# Nanobody substitutions at the interface with a Brachionus Clp1 domain protein

The target is the Clp1 N-terminal beta-sandwich domain-containing protein from Brachionus.

Target sequence: MQEFTLEPLTELRIETSVKCTLQLKSGFAEIFGTELSKNKDYTFPNGGKFAAFTWHGCTITISFLKKKII

Starting nanobody, numbered sequentially along the chain: QVQLQESGGGLVQAGDSLRLSCAASGRGFSLPTMGWFRQAPGKEREFVAASGWSNKYADSVKGRFTISRNNAKNTVYLQMNSLKPEDTAVYYCVASLVRAVVPRPTPSQYAYWGQGTQVTVSS

Structure prediction before any mutation:
């Protein structure tokens, strides 16, 4: 898991090499103009490119899922 | 799943140069960002350098240290010139599965950590 804290009026540009799950942990953020809900899973595919913008600051986590079939 | 192995640490005198290497191994991942943190005795881990979309350096090493990368070998290098006693630390190789633009790199932004290699600079 990776964690990012953003200052007000900033954005986090992200390119991922694997499928990932983003959560808003605190504060406020939007992706492509859509406001994120806190602690909700937002999934992005391998090679995903996105930016999270915050008007007032936020903390975002990114987790990487690897599923094994037993 | 990704393993990072540092090499090239050692004991040198002030003013000397040293080159660290870090090789990444593991299946099914590319590593968009690789870099280095260091930890001196009794201190917190400190950002040194990272190679992502561009190279980023801590102010304390800018102009003396150079990060470079061989993508074909999944290897990152840290060329350390004009070494000072205050550069004495365990140097950790780090990696991330994302590229991101951040104002201040922190340990929590990196998913993978090597075991560390000791660099000691005597006066």
């Amino acid at each position: 898991m990776q964690e990012f804290t953003l200052e007000p009026l900033t954005e986090l540009r992200i390119e991922t090499s694997v499928k990932c799950t983003l959560q808003l942990k605190s504060g406020f953020a939007e992706i492509f103009g859509t406001e994120l809900s806190k602690n909700k899973d937002y999934t992005f595919p391998n090679g995903g490119k996105f930016a999270a913008f915050t008007w007032h600051g936020c903390t975002i986590t990114i987790s990487f899922l690897k599923k094994k079939i037993i | 799943q990704v393993q990072l192995q540092e090499s090239g640490g050692g004991l040198v005198q002030a003013g000397d140069s040293l080159r660290l290497s870090c090789a990444a191994s593991g299946r099914g991942f590319s590593l968009p960002t690789m870099g280095w943190f260091r930890q001196a005795p009794g201190k917190e881990r400190e950002f040194v350098a990272a190679s992502g979309w561009s190279n980023k350096y801590a102010d304390s090493v800018k102009g003396r240290f150079t990060i470079s990368r061989n993508n074909a070998k999944n290897t990152v290098y840290l060329q350390m010139n004009s070494l000072k006693p205050e550069d004495t630390a365990v140097y950790y190789c780090v990696a991330s599965l994302v590229r991101a633009v951040v104002p201040r790199p922190t340990p929590s932004q990196y998913a993978y950590w090597g075991q560390g290699t000791q660099v000691t600079v005597s006066s």

All structures and binding outcomes here are computed predictions, not measurements.

## CDR1 and the middle of CDR3

The first variant is Phe29Leu/Ser30Thr/Ala100Leu. In the starting nanobody's CDR1, Phe29 rests against target Val18 and the Ser30 backbone hydrogen-bonds to target Ser17, while Ala100 in CDR3 contacts target Phe4. Predicted affinity is much lower than for the starting design, which remains the current lead. No reliable binding geometry emerges. Leucine may be too bulky beside target Phe4, but the CDR1 changes could equally be responsible.

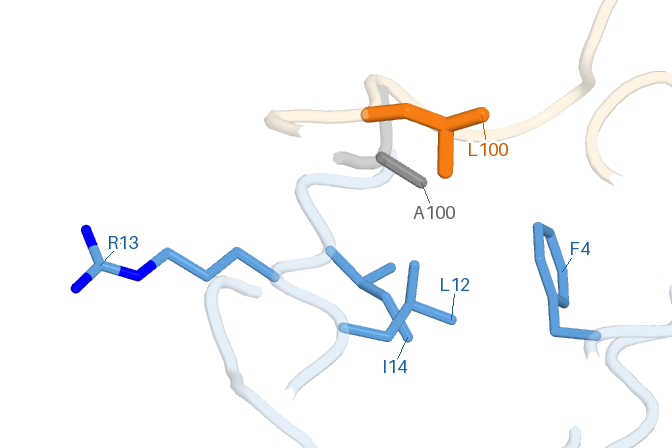
Ala100Leu near target Phe4, Leu12, Arg13 and Ile14, with the old side chain in gray, the new one in orange and target residues in blue. Each close-up shows one of several predicted models, with close polar atoms joined by dashes; the discussion ignores those that don't recur across predictions.

Pro32Ser/Ala100Tyr replaces a CDR1 proline lying against target Ser17, along with the same alanine beside target Phe4. The calculation disfavors the pair. The nanobody again cannot be placed with confidence, so a loosened CDR1 and crowding by the tyrosine ring are only possibilities.

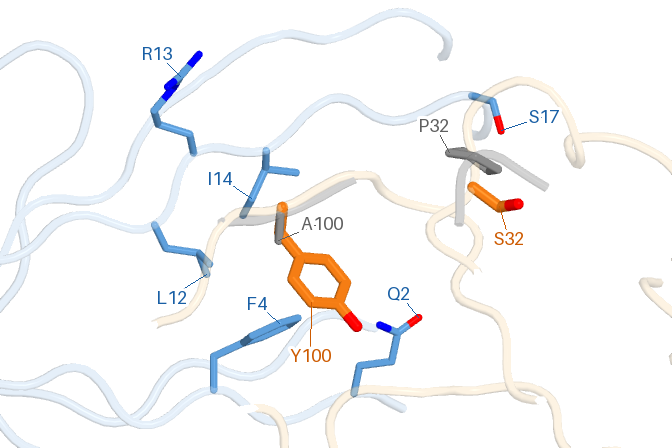
Ala100Tyr and Pro32Ser, with target residues including Phe4, Leu12 and Ser17.

Arg99Lys alters a CDR3 residue whose main chain hydrogen-bonds to that of target Glu15. Predicted affinity is essentially unchanged, and arginine stays. Lysine preserves both the bond and the positive charge, which probably explains why it is tolerated.

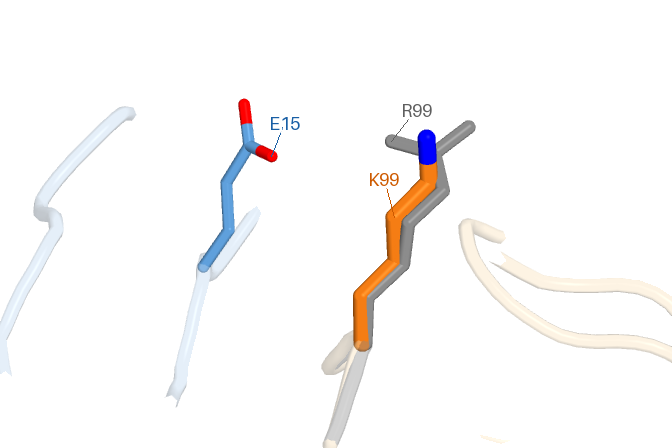
Arg99Lys beside target Glu15.

Val102Gln puts a polar side chain where a CDR3 valine touches target Phe4. The calculation shows no clear preference, so the current lead stands. The longer glutamine keeps that contact and also reaches target Leu12, but the extra reach brings no evident benefit.

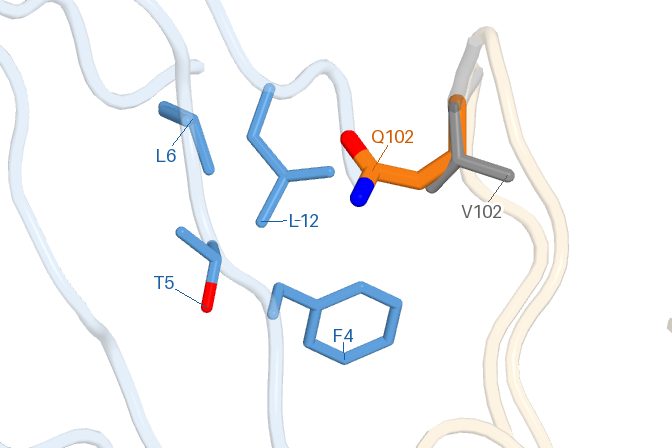
Val102Gln with target Phe4, Thr5, Leu6 and Leu12.

## CDR2 and CDR3 along the target's Arg13 strand

Trp53Tyr changes the CDR2 residue that lies against target Arg13 and Glu15 and hydrogen-bonds to the latter. Predicted affinity stays about level, and the substitution is not adopted. Tyrosine retains a hydrogen bond to Glu15 but loses the packing, suggesting that the full tryptophan surface is dispensable.

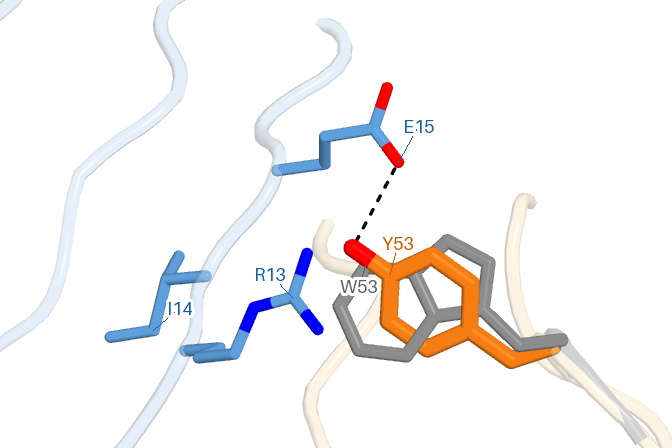
Trp53Tyr next to target Arg13, Ile14 and Glu15.

Arg99Gln/Tyr110Ile combines two CDR3 substitutions, at the arginine paired with the target Glu15 backbone and at a tyrosine that only grazes target Gln2. This variant is strongly disfavored by the calculation. It yields no dependable model of the complex. The charge that lysine preserved at position 99 may matter near the acidic Glu15, or Tyr110 may support the loop's shape; the two effects cannot be separated.

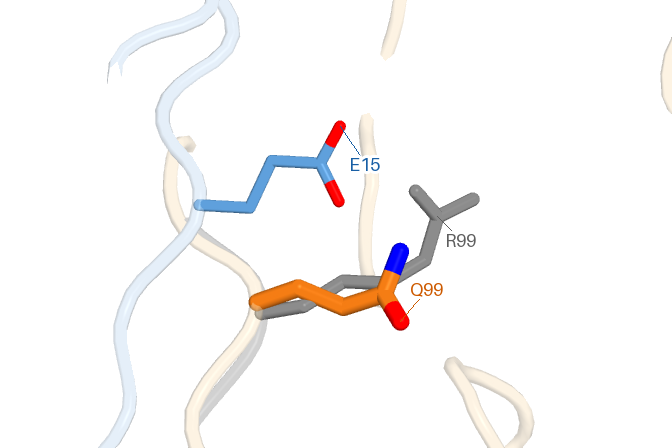
Arg99Gln beside target Glu15.

Trp53Phe/Val101Asp/Gln109Asn revisits the tryptophan over target Arg13 and Glu15 and changes two CDR3 positions. Val101 has only marginal contact with target Glu11, Leu12 and Arg13, while Gln109 touches target Phe4 and bonds through its backbone to target Gln2. Predicted affinity is higher, and this variant becomes the current lead.

Asp101 lies against Arg13, forming a salt bridge and hydrogen bonds to its backbone from both main chain and side chain. Asn109 keeps the glutamine's contacts and adds a hydrogen bond to the target Glu3 backbone. Phe53 retains the packing without the Glu15 hydrogen bond, and binder Ala100 gains contact with Leu12. Pairing a carboxylate with the target's arginine is a plausible source of the gain, although no single substitution can be credited.

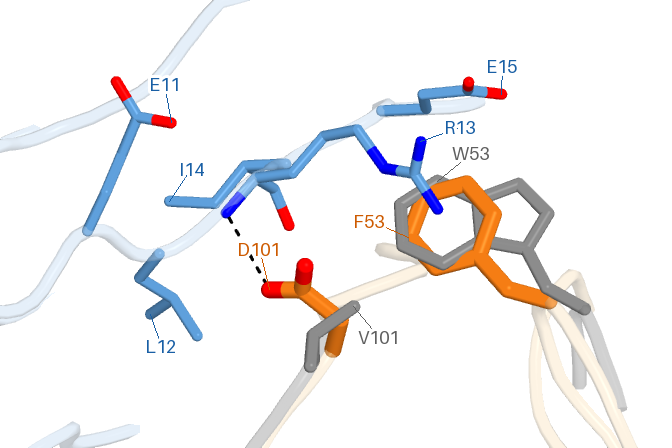
Val101Asp and Trp53Phe along target residues Glu11 to Glu15.

Ser30Ala/Phe53Ile changes the CDR1 serine whose backbone bonds to target Ser17 and the ring covering target Arg13 and Glu15. Relative to the new lead, predicted affinity is lower. Neither new residue holds a stable contact with the target. Binder Asp101 also loses its packing and backbone hydrogen bonds with Arg13, and new contacts from binder Val98 to target Ile62 and binder Arg99 to Glu15 do not compensate. A flat ring at position 53 may help seat this region in a way that branched isoleucine cannot, though Ser30Ala may also contribute.

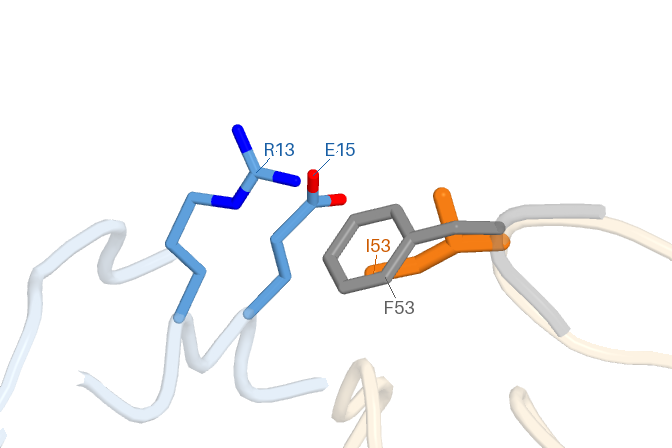
Phe53Ile with target Arg13 and Glu15.

## Contacts across the target's Phe4 and Arg13 strands

Asn109Asp/Ala111Val acts on the end of CDR3, where Asn109 contacts target Gln2, Glu3 and Phe4, and Ala111 sits against Gln2. The combination is disfavored by the calculation. Asp109 loses the hydrogen bond to the Glu3 backbone, although binder Ser108 gains one, and Val111 still touches Gln2. Aspartate lacks asparagine's amide donor, which could account for the lost bond, while valine's bulk may be a separate cost.

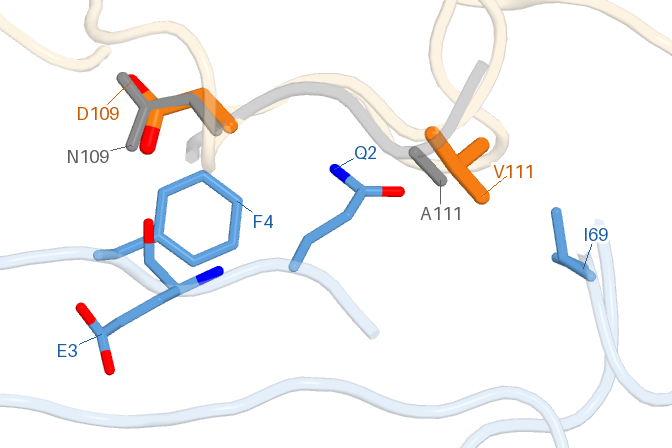
Asn109Asp and Ala111Val near target Gln2, Glu3 and Phe4.

Ser108Asn changes a CDR3 residue that pairs backbone to backbone with target Glu3. Predicted affinity is comparable to that of the current lead, which keeps its serine. Asparagine makes the same bond, as expected of an interaction that does not use the side chain.

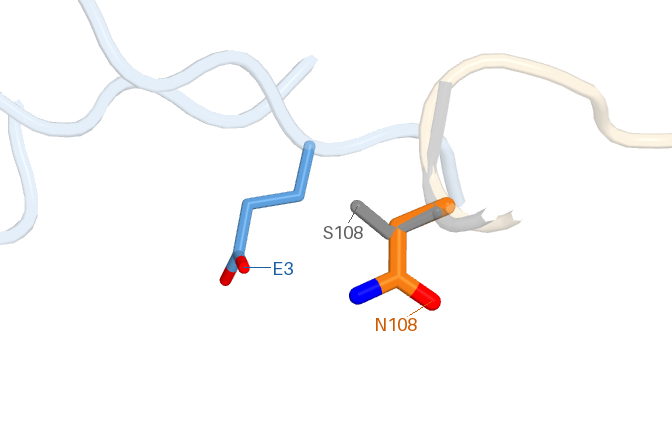
Ser108Asn beside target Glu3.

Phe53Ile/Asp101Leu puts aliphatic side chains in place of the ring over target Arg13 and Glu15 and the aspartate bonded to Arg13. The result is lower predicted affinity. Ile53 again finds no lasting contact, Leu101 merely brushes target Leu12 and Arg13, and binder Ala100 loses touch with target Phe4. Aliphatic surface appears to be a poor replacement for the ring and charge pair along this charged stretch.

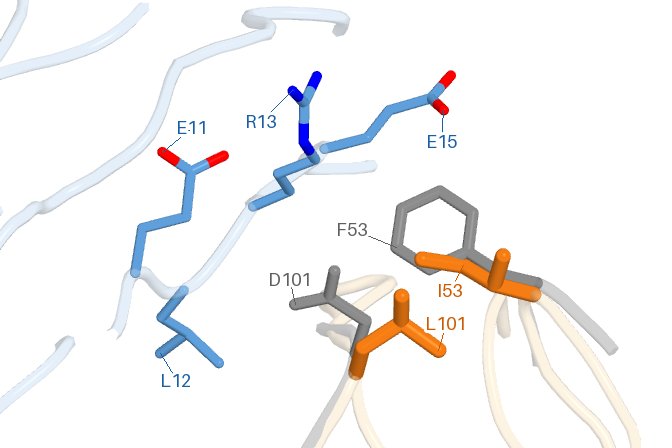
Asp101Leu and Phe53Ile with target Glu11, Leu12, Arg13 and Glu15.

Val98Ile/Val102Gln replaces two CDR3 valines. In the current lead, Val98 nestles against target Ile14, Thr16 and Phe64, and Val102 touches target Phe4. The calculation favors this variant, and both substitutions are carried forward. Ile98 keeps the valine's partners and reaches Phe4, a contact that Val98 made in the starting design, while Gln102 stays against Phe4. Because Val102Gln alone was neutral, fuller packing of this largely hydrophobic patch by isoleucine is the likelier cause, though that earlier test used a different background.

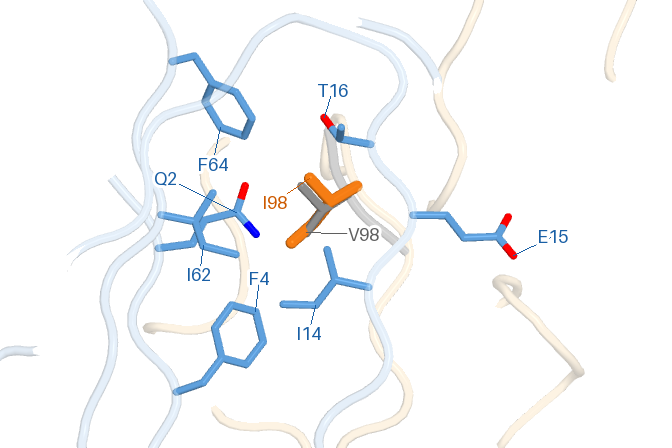
Val98Ile among target residues including Phe4, Ile14, Thr16, Ile62 and Phe64.

Asn109Ser/Ala111Ile shortens the side chain bonded to the target Glu3 backbone and enlarges the one against target Gln2. Predicted affinity is far lower than for the current lead. Ser109 keeps the contacts with target Gln2 and Phe4 but not the Glu3 bond, perhaps because it is too short. Ile111 touches Gln2 and now target Phe64, which may reflect crowding more than useful packing.

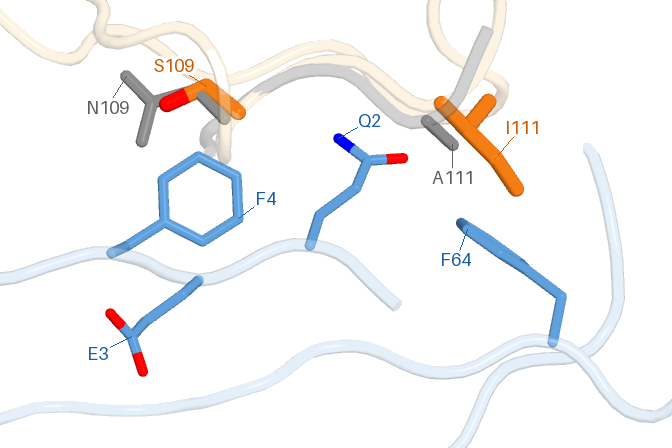
Asn109Ser and Ala111Ile with target Gln2, Glu3, Phe4 and Phe64.

Asp101Gln exchanges the aspartate that lies against target Arg13 and bonds to its backbone for a longer, neutral amide. The calculation strongly disfavors it. Gln101 retains only the bond between main chains, losing the packing and the side-chain hydrogen bond. This single substitution shows that Asp101 matters to the prediction, probably because its short, negatively charged side chain suits both the backbone geometry and the charge of Arg13.

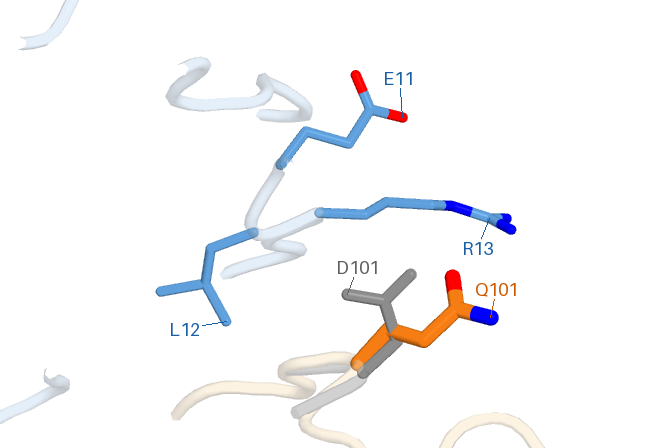
Asp101Gln near target Glu11, Leu12 and Arg13.

## CDR3 around target Gln2 and Phe64

Ala111Gly removes the methyl group from the binder residue resting on target Gln2. Predicted affinity is higher, and glycine enters the current lead. Gly111 makes only faint contact with Gln2, so the contacts do not explain the gain. Relief of crowding or greater backbone freedom may let CDR3 settle, consistent with the disfavored variants that carried valine or isoleucine here.

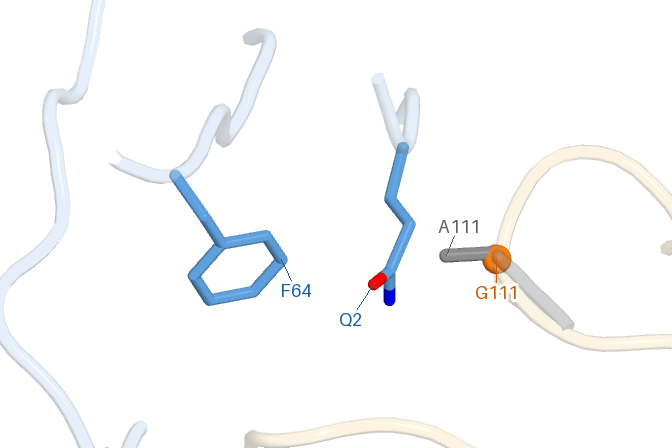
Ala111Gly with target Gln2 and Phe64.

Leu97Tyr/Ile98Val/Asn109Ser alters three CDR3 residues. Leu97 bonds through its backbone to target Ser17 and lies against target Val18 and Phe64. Ile98 now contacts target Phe4, Ile14, Thr16, Ile62 and Phe64, and Asn109 bonds to the target Glu3 backbone. The variant has much lower predicted affinity and is set aside.

Tyr97 preserves the leucine's contacts, but Val98 keeps only Ile62 and Phe64, and Ser109 again lacks the Glu3 bond. Binder Gln102 picks up target Leu12. Thinner hydrophobic packing and the missing bond are plausible causes, although a cost from tyrosine cannot be excluded.

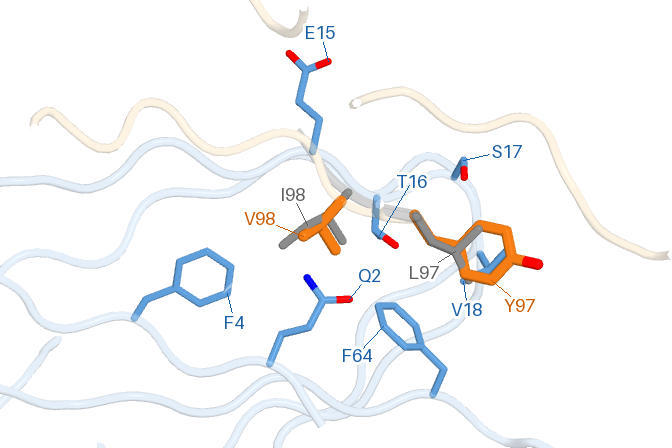
Ile98Val and Leu97Tyr with target residues including Phe4, Thr16, Ser17, Val18 and Phe64.

## The interface as a whole

The best design overall carries Trp53Phe/Val98Ile/Val101Asp/Val102Gln/Gln109Asn/Ala111Gly. Its predicted affinity is much higher than that of the starting nanobody, and its interface is modeled with confidence.

Final sequence: QVQLQESGGGLVQAGDSLRLSCAASGRGFSLPTMGWFRQAPGKEREFVAASGFSNKYADSVKGRFTISRNNAKNTVYLQMNSLKPEDTAVYYCVASLIRADQPRPTPSNYGYWGQGTQVTVSS

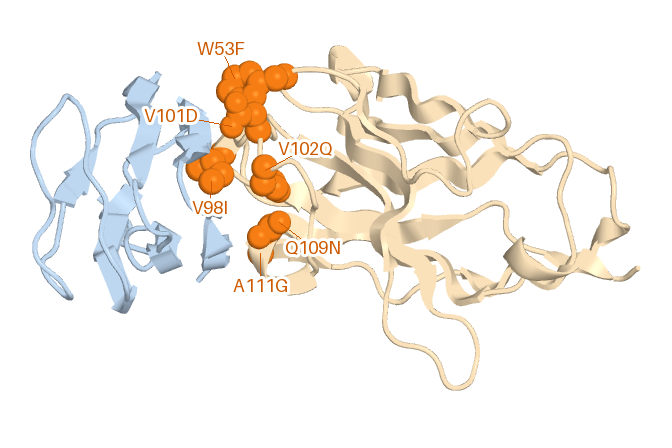
The whole final complex, with the target in pale blue, the binder in pale orange and side chains that differ from the start as orange spheres.

The predictions favor a binder whose CDR3 pairs with the target's main chain, through binder positions 97, 99, 101 and 108 opposite target Ser17, Glu15, Arg13 and Glu3. On that frame, the clearest side-chain preferences are aspartate at 101, facing target Arg13, and glycine at 111, beside target Gln2. Combined substitutions also point to isoleucine at 98 for the hydrophobic patch around target Phe4, Ile14 and Phe64, asparagine at 109 to bond with the Glu3 backbone, and an aromatic ring at 53 near Arg13 and Glu15. Lysine at 99, either valine or glutamine at 102, and asparagine at 108 are tolerated.

The calculation disfavors exchanging Asp101 for the neutral residues tried. With less certainty, since these changes never appear alone, it also argues against isoleucine at 53, bulky residues at 100 or 111, serine or aspartate at 109, and the Arg99Gln/Tyr110Ile pair.